# Side-chain replacements in a nanobody against a Grh/CP2 domain protein

The target was a Grh/CP2 DB domain-containing protein from jawed vertebrates (Gnathostomata), possibly a single domain of it, and the binder was a 112-residue nanobody. All structures and binding effects here are model predictions, and experiments might show otherwise.

Target sequence: MVRPRLTIYVCQESQQVRDPQHEHEDGDGSSGTFFVYHAVYLEELTAAELMEKLAQLFRVPAQQIQQIYKQGPTGIHVLVSDEMIQNFQDESCFVLDTMKAESNDSYHIILK

Starting design: EVQLVESGGGLVQAGGSLRLSCVASGIISPLNWAAWYRQPPGNERDWVATIAGDITTYADSVKGRFTVSRDNAKNTLYLQMNSLEPEDTATYYCWDLLNLIWGQGTLVTVSS

Predicted complex (target, then binder):
Amino acid sequence: MVRPRLTIYVCQESQQVRDPQHEHEDGDGSSGTFFVYHAVYLEELTAAELMEKLAQLFRVPAQQIQQIYKQGPTGIHVLVSDEMIQNFQDESCFVLDTMKAESNDSYHIILK
Amino acid sequence: EVQLVESGGGLVQAGGSLRLSCVASGIISPLNWAAWYRQPPGNERDWVATIAGDITTYADSVKGRFTVSRDNAKNTLYLQMNSLEPEDTATYYCWDLLNLIWGQGTLVTVSS
């Protein structure tokens, strides 16, 4: 069996899904919110592959996604390179956010 | 289960305006990541606009004429369409990027 793949899980930021069975009080402005994650399977482990698969998942034109960044501990944004993807842990979970790109027709995706 | 229902389509003269609505039901959440598509008669679905977090993007053909907005209290996504032209005639679909589901569509016919 060949394993040239990495699995990550992604969900969009700000999904407010009320679930009465899942309450959490600490830090809570977030009153029982949970997130819906989707699996993304990577085979080539490149930034280009990740951008294309996210665009396919969201059914948006791939040209809208200009770059992917990873948010670091201090809130700085680090460009997601092929090398960084190759070092992602399998089954990592990310919450996605967006940041305005220089073009009015595009944005960057932020992995949190 | 989340369901999307579009409404607001109809017959309008060129130069006119319409506002389309997409109401999400089944799970209480705002449509923070969503898109509008349209399918002209006999053609494929074409991307129209995306709202991703606080960022909106538009196809070149509708830029300056169409505006995406949302009302979190009503769990509703809107598409304001101004300066309509006959080439805007299509069935318009809402796409929820979180749950990866389509609405049923609402027909817009623009007559000259």

Residues are numbered sequentially along each chain, not by an antibody scheme. In the starting design, W33 of CDR1 lay against target Q12, F58 and L96 to T98. CDR2 met the target's T98 to K100 strand and Y107, while CDR3 covered Q12, H38 and L57 to R59. The framework also took part: Y37 and W102 met target R59, W47 rested on P61 and Q64, and K63 formed a salt bridge with D105.

Each variant carried one replacement and was compared with the current lead, initially the starting design.

## 1. I55T

Binder I55, in CDR2, packed against target T98, M99, K100 and Y107. With threonine in its place, predicted binding was greatly reduced, and the variant was dropped. No reliable pose emerged. Threonine keeps the branched shape but introduces a hydroxyl, which probably suited the nonpolar parts of these residues poorly.

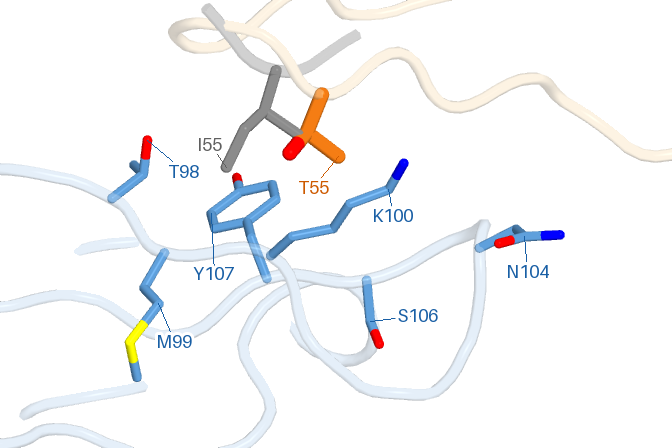
I55T beside target T98, K100 and Y107, with the old side chain gray, the new one orange and target residues blue. Here and below, any dashes link polar atoms that lie close in one sampled model; the description keeps to bonds found in a majority of the models.

## 2. W95D

W95 of CDR3, replaced here by aspartate, hydrogen-bonded to the backbone of target F58 and lay against F58 and R59. The change was predicted to be strongly deleterious and was rejected. The binder could not be placed with confidence. Aspartate has neither the indole's broad face nor its NH donor, and the nearby arginine apparently offered no compensation.

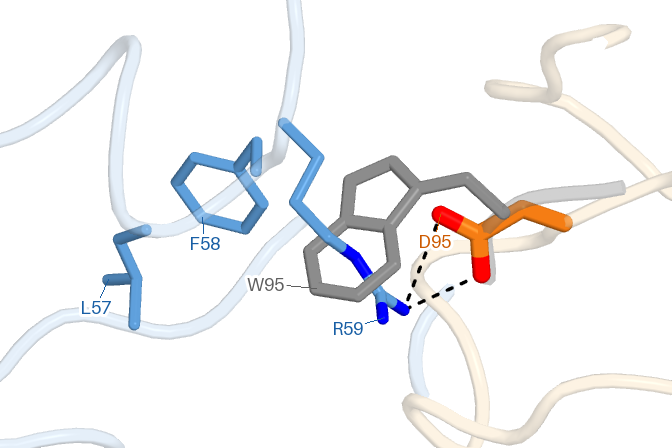
W95D with target L57, F58 and R59.

## 3. T57H

Histidine replaced CDR2 residue T57, which hydrogen-bonded to target Q64 and also touched D105 and Y107. The modelled interaction became much weaker, so threonine stayed. The pose was uncertain, but an imidazole ring may be too bulky to reproduce the bond made by a short hydroxyl side chain.

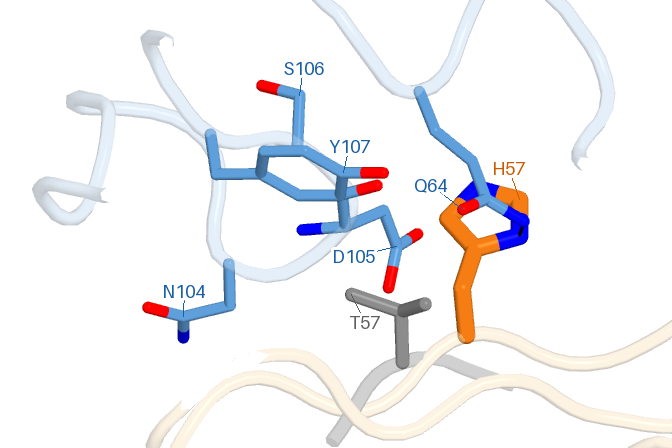
T57H with target Q64, D105 and Y107.

## 4. I28N

I28 in CDR1 only grazed target Q16, V17 and R18. Exchanging it for asparagine left predicted binding essentially unchanged, and the lead was retained. N28 made no consistent contact, suggesting that this peripheral position contributed little with either residue.

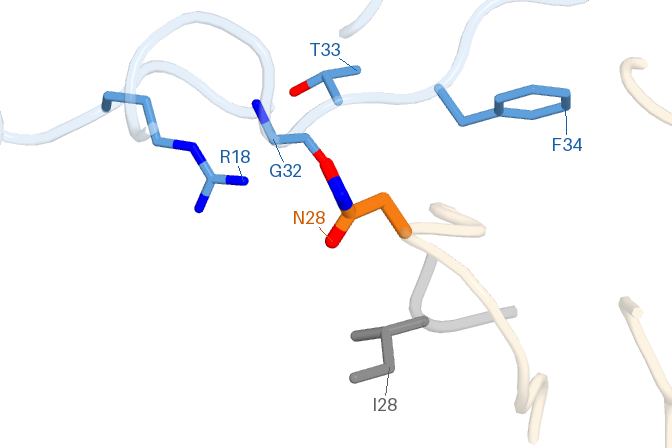
I28N near target R18, G32, T33 and F34.

## 5. L98Q

Binder L98, in CDR3, rested on target Q12 and hydrogen-bonded through its backbone to H38. Replacement by glutamine was predicted to be beneficial, and this variant became the current lead.

Q98 kept both interactions, while binder W95 lost its packing on target F58, so the contacts do not account for the gain. An amide may simply suit these polar surroundings better than leucine does.

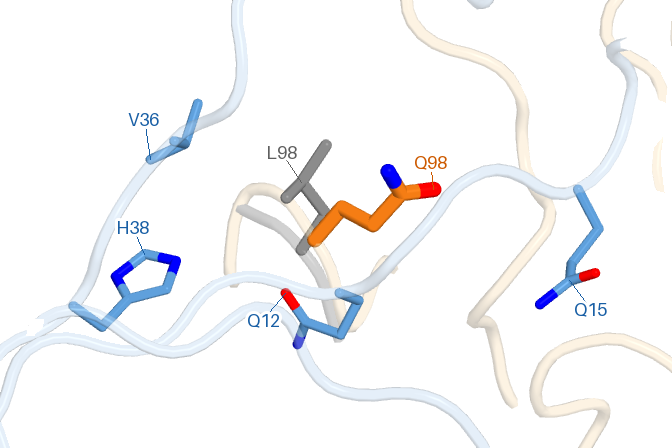
L98Q with target Q12, Q15, V36 and H38.

## 6. I55Y

Tyrosine was tried at binder position 55, where isoleucine sat against the target's T98 to K100 strand and Y107. Predicted binding was reduced, and isoleucine remained. No dependable pose was found. The large, rigid ring plausibly needed more room than the site allowed.

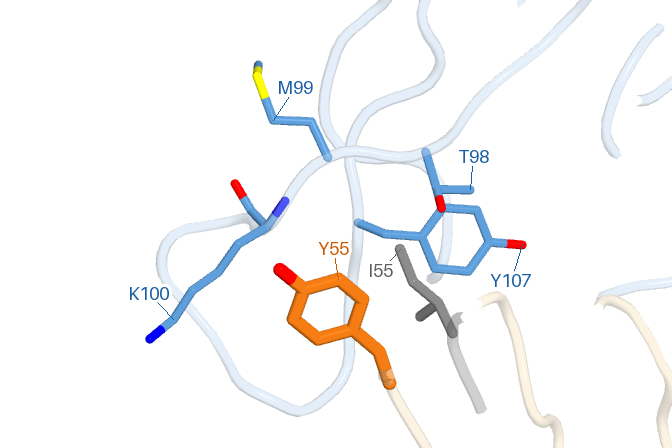
I55Y with target T98, M99, K100 and Y107.

## 7. D54Q

D54 of CDR2, in only marginal contact with target T98, was changed to glutamine. The replacement was predicted to be neutral and was not adopted. Q54 remained just as peripheral, although binder W95 regained its packing on target F58. The negative charge here seemed to matter little.

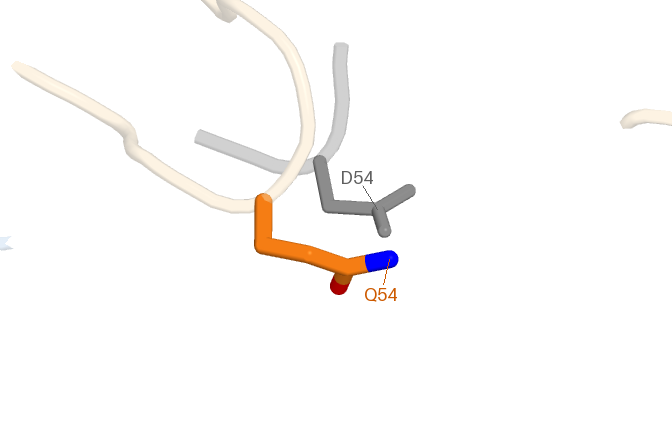
D54Q, with no target residue close enough to be drawn.

## 8. L97M

In the current lead, CDR3 residue L97 packed on target F58 and made a backbone hydrogen bond to Q12. With methionine there, the modelled interaction got stronger, and the replacement was carried forward.

M97 preserved both contacts and also reached target V60, while binder W95 again lay against F58. The longer, unbranched side chain probably fitted this hydrophobic patch more completely.

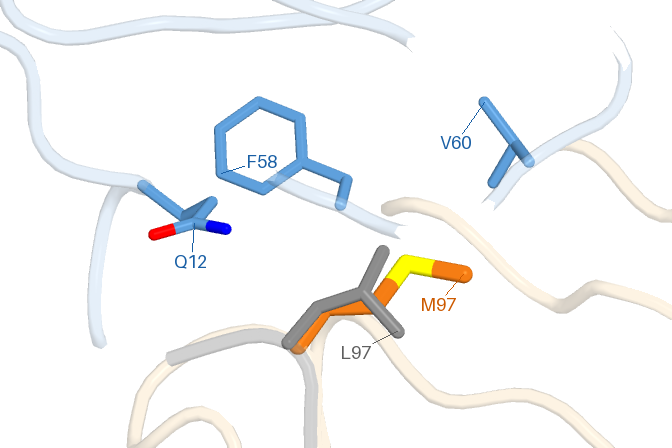
L97M with target Q12, F58 and V60.

## 9. G53N

Asparagine replaced G53, a CDR2 residue that scarcely met target T98. Predicted binding was about the same, and glycine was kept.

N53 hydrogen-bonded to target D97. Elsewhere, binder T50 gained a bond to Q64, A52 packed on Y107 and I55 on T98, but binder N32 lost its bond to the E13 backbone. The gains may have been offset by that loss and by the cost of stripping water from polar groups.

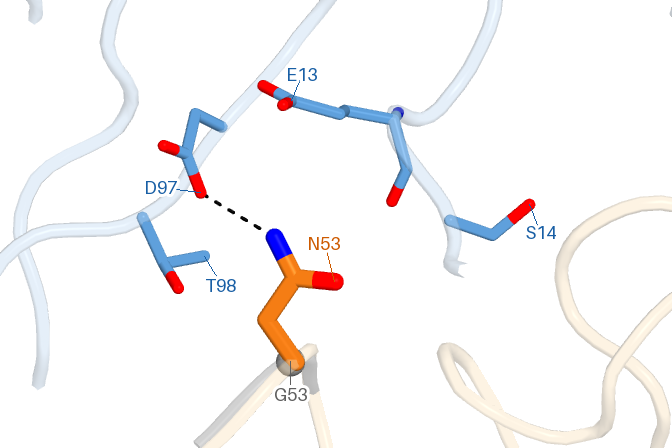
G53N with target E13, S14, D97 and T98.

## 10. Q98N

Binder Q98, lying on target Q12 with its backbone bonded to H38, was shortened to asparagine. The predicted effect was neutral, so glutamine stayed. N98 retained both interactions, though binder N32 lost its bond to the target's E13 backbone. Amides of either length appeared acceptable.

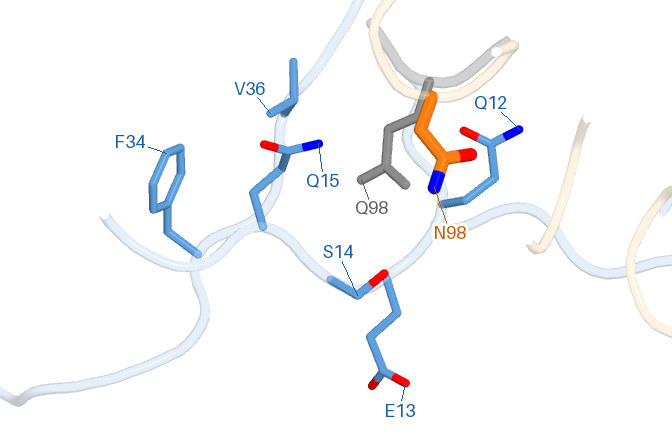
Q98N with target Q12, Q15, F34 and V36.

## 11. L100N

L100 of CDR3 packed against target H38 and L57. Substituting asparagine sharply reduced predicted binding, and the variant was discarded. It had no trustworthy pose. Asparagine resembles leucine in outline, so the likely cause was a polar amide in a place that called for hydrophobic contact.

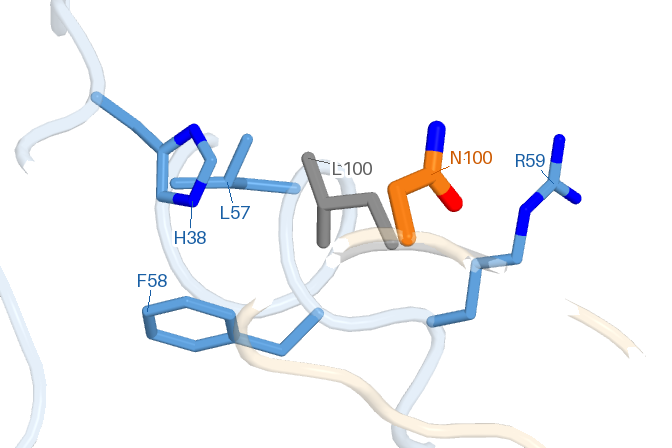
L100N laid onto the earlier design's pose, with target H38, L57, F58 and R59.

## 12. I55V

Binder I55, at this stage touching target M99, K100 and Y107, was trimmed by one carbon to valine. Predicted binding improved, making this variant the current lead.

V55 still packed on K100 and Y107 but met T98 instead of M99. Valine is nearly the same shape as threonine, which had fared badly, so the site seemed to favor a side chain that was both compact and nonpolar.

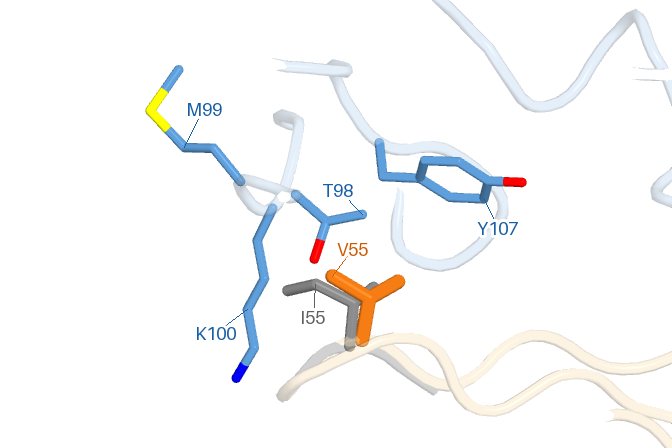
I55V with target T98, M99, K100 and Y107.

## 13. T56R

T56 in CDR2, which just brushed target N104, was replaced by arginine. The modelled interaction was neither clearly stronger nor weaker, and the lead stood. R56 found no lasting partner and presumably faced solvent, where added length and charge made little difference.

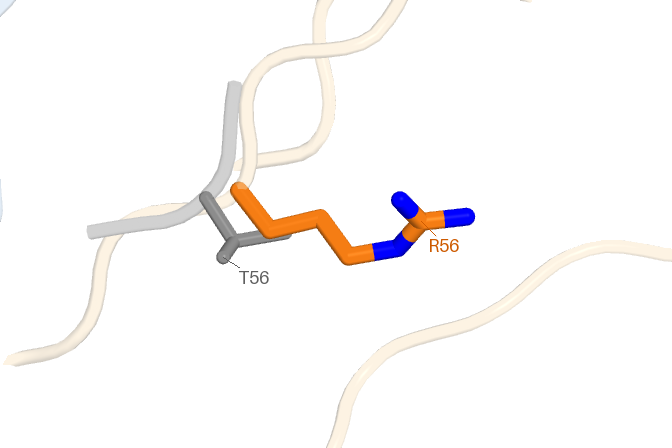
T56R, with no target residue near enough to be shown.

## 14. V55F

Phenylalanine replaced binder V55, which sat against target T98, K100 and Y107. This was predicted to be highly deleterious, and valine was retained.

F55 lay on target N104, D105, S106 and Y107, no longer touching T98 or K100. Binder T57 lost its bond to Q64 and its packing on Y107, while T50 gained a bond to Q64. The ring apparently did not fit the valine site and disturbed its neighbors. Since tyrosine had also done poorly, bulk was the likely problem.

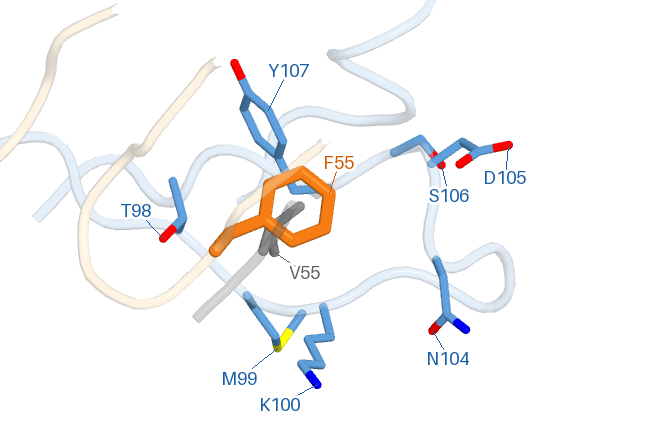
V55F with target T98, K100 and N104 to Y107.

## 15. P30Q

P30 of CDR1 made only glancing contact with target Q15. When it was changed to glutamine, predicted binding improved, and the variant took over as the current lead.

Q30 hydrogen-bonded to the Q15 backbone and packed against Q15 and Q16. A flexible amide could probably engage this polar loop in a way that proline, which has no hydrogen-bond donor, could not.

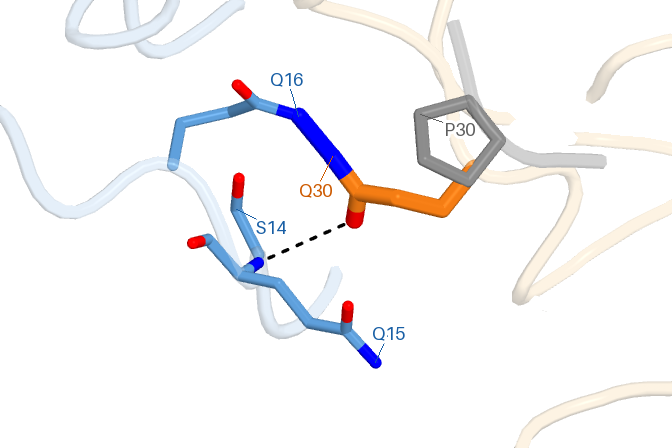
P30Q with target S14, Q15 and Q16.

## 16. A52L

Leucine replaced A52 of CDR2, which held target T98 through a backbone hydrogen bond. The replacement was predicted to be beneficial and was kept.

L52 preserved that bond and added packing on T98 and Y107. Binder V55 gave up its contact with T98, Q30 its contact with Q16, and M97 its backbone bond to Q12. Filling the space beside the target's tyrosine seemingly outweighed these losses.

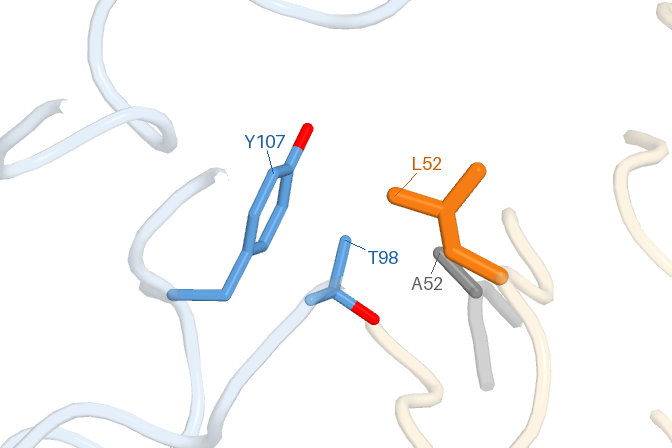
A52L with target T98 and Y107.

## 17. Y58N

Binder Y58, in CDR2 and hardly in contact with target D105, was exchanged for asparagine. Predicted binding was effectively unchanged, so tyrosine remained. N58 formed a backbone hydrogen bond to D105, but a bond at this probably exposed edge may have been worth little more than one to water.

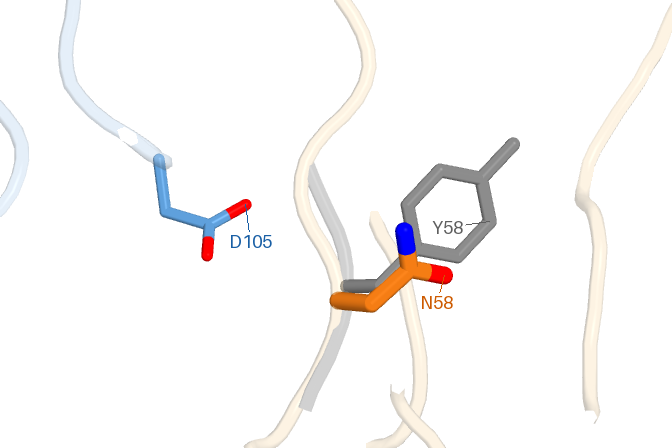
Y58N with target D105.

## 18. W95E

Glutamate replaced binder W95, which bonded to the backbone of target F58 and packed on F58 and R59. The modelled interaction got far weaker, and tryptophan stayed. As with aspartate, no convincing pose resulted. Extra reach did not rescue an acidic side chain, pointing again to the indole's surface and donor group, although the negative charge itself may also have hurt.

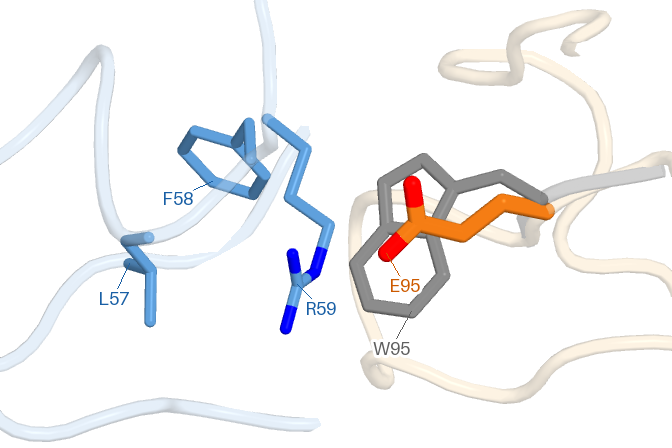
W95E superimposed on the earlier design's pose, with target L57, F58 and R59.

## The final design and what the target favors

The best design combined P30Q, A52L, I55V, L97M and L98Q. Its predicted binding was greatly improved over the start, and its interface was modelled with confidence. In this complex, binder Q30 lay on target S14, Q15 and T33, and Q98 also hydrogen-bonded to the backbone of target F34.

Final design: EVQLVESGGGLVQAGGSLRLSCVASGIISQLNWAAWYRQPPGNERDWVATILGDVTTYADSVKGRFTVSRDNAKNTLYLQMNSLEPEDTATYYCWDMQNLIWGQGTLVTVSS

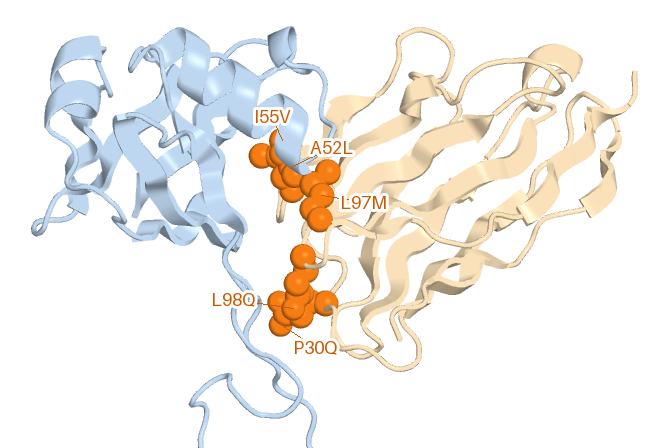
The final complex, with the target pale blue, the binder pale orange and side chains that differ from the start as orange spheres.

The predictions favored hydrophobic cover for the target's L57 to V60 region: tryptophan at binder position 95, methionine at 97 and leucine at 100. At the second patch, around target T98, K100 and Y107, they favored leucine at 52 and a small aliphatic residue, preferably valine, at 55. Threonine at 57 supplied a compact hydrogen-bonding partner for target Q64.

Along the target's polar Q12 to Q15 stretch, amides were preferred: glutamine at binder position 30, and glutamine or asparagine at 98. Binder W33, Y37, W47, K63 and W102 held their places in the interface but were never varied, so their contributions remained untested.

The predictions argued against acidic residues at 95, asparagine at 100, histidine at 57, and threonine or aromatic rings at 55. The replacements tried at peripheral positions 28, 53, 54, 56 and 58 were tolerated but brought no predicted benefit, even when they added a hydrogen bond.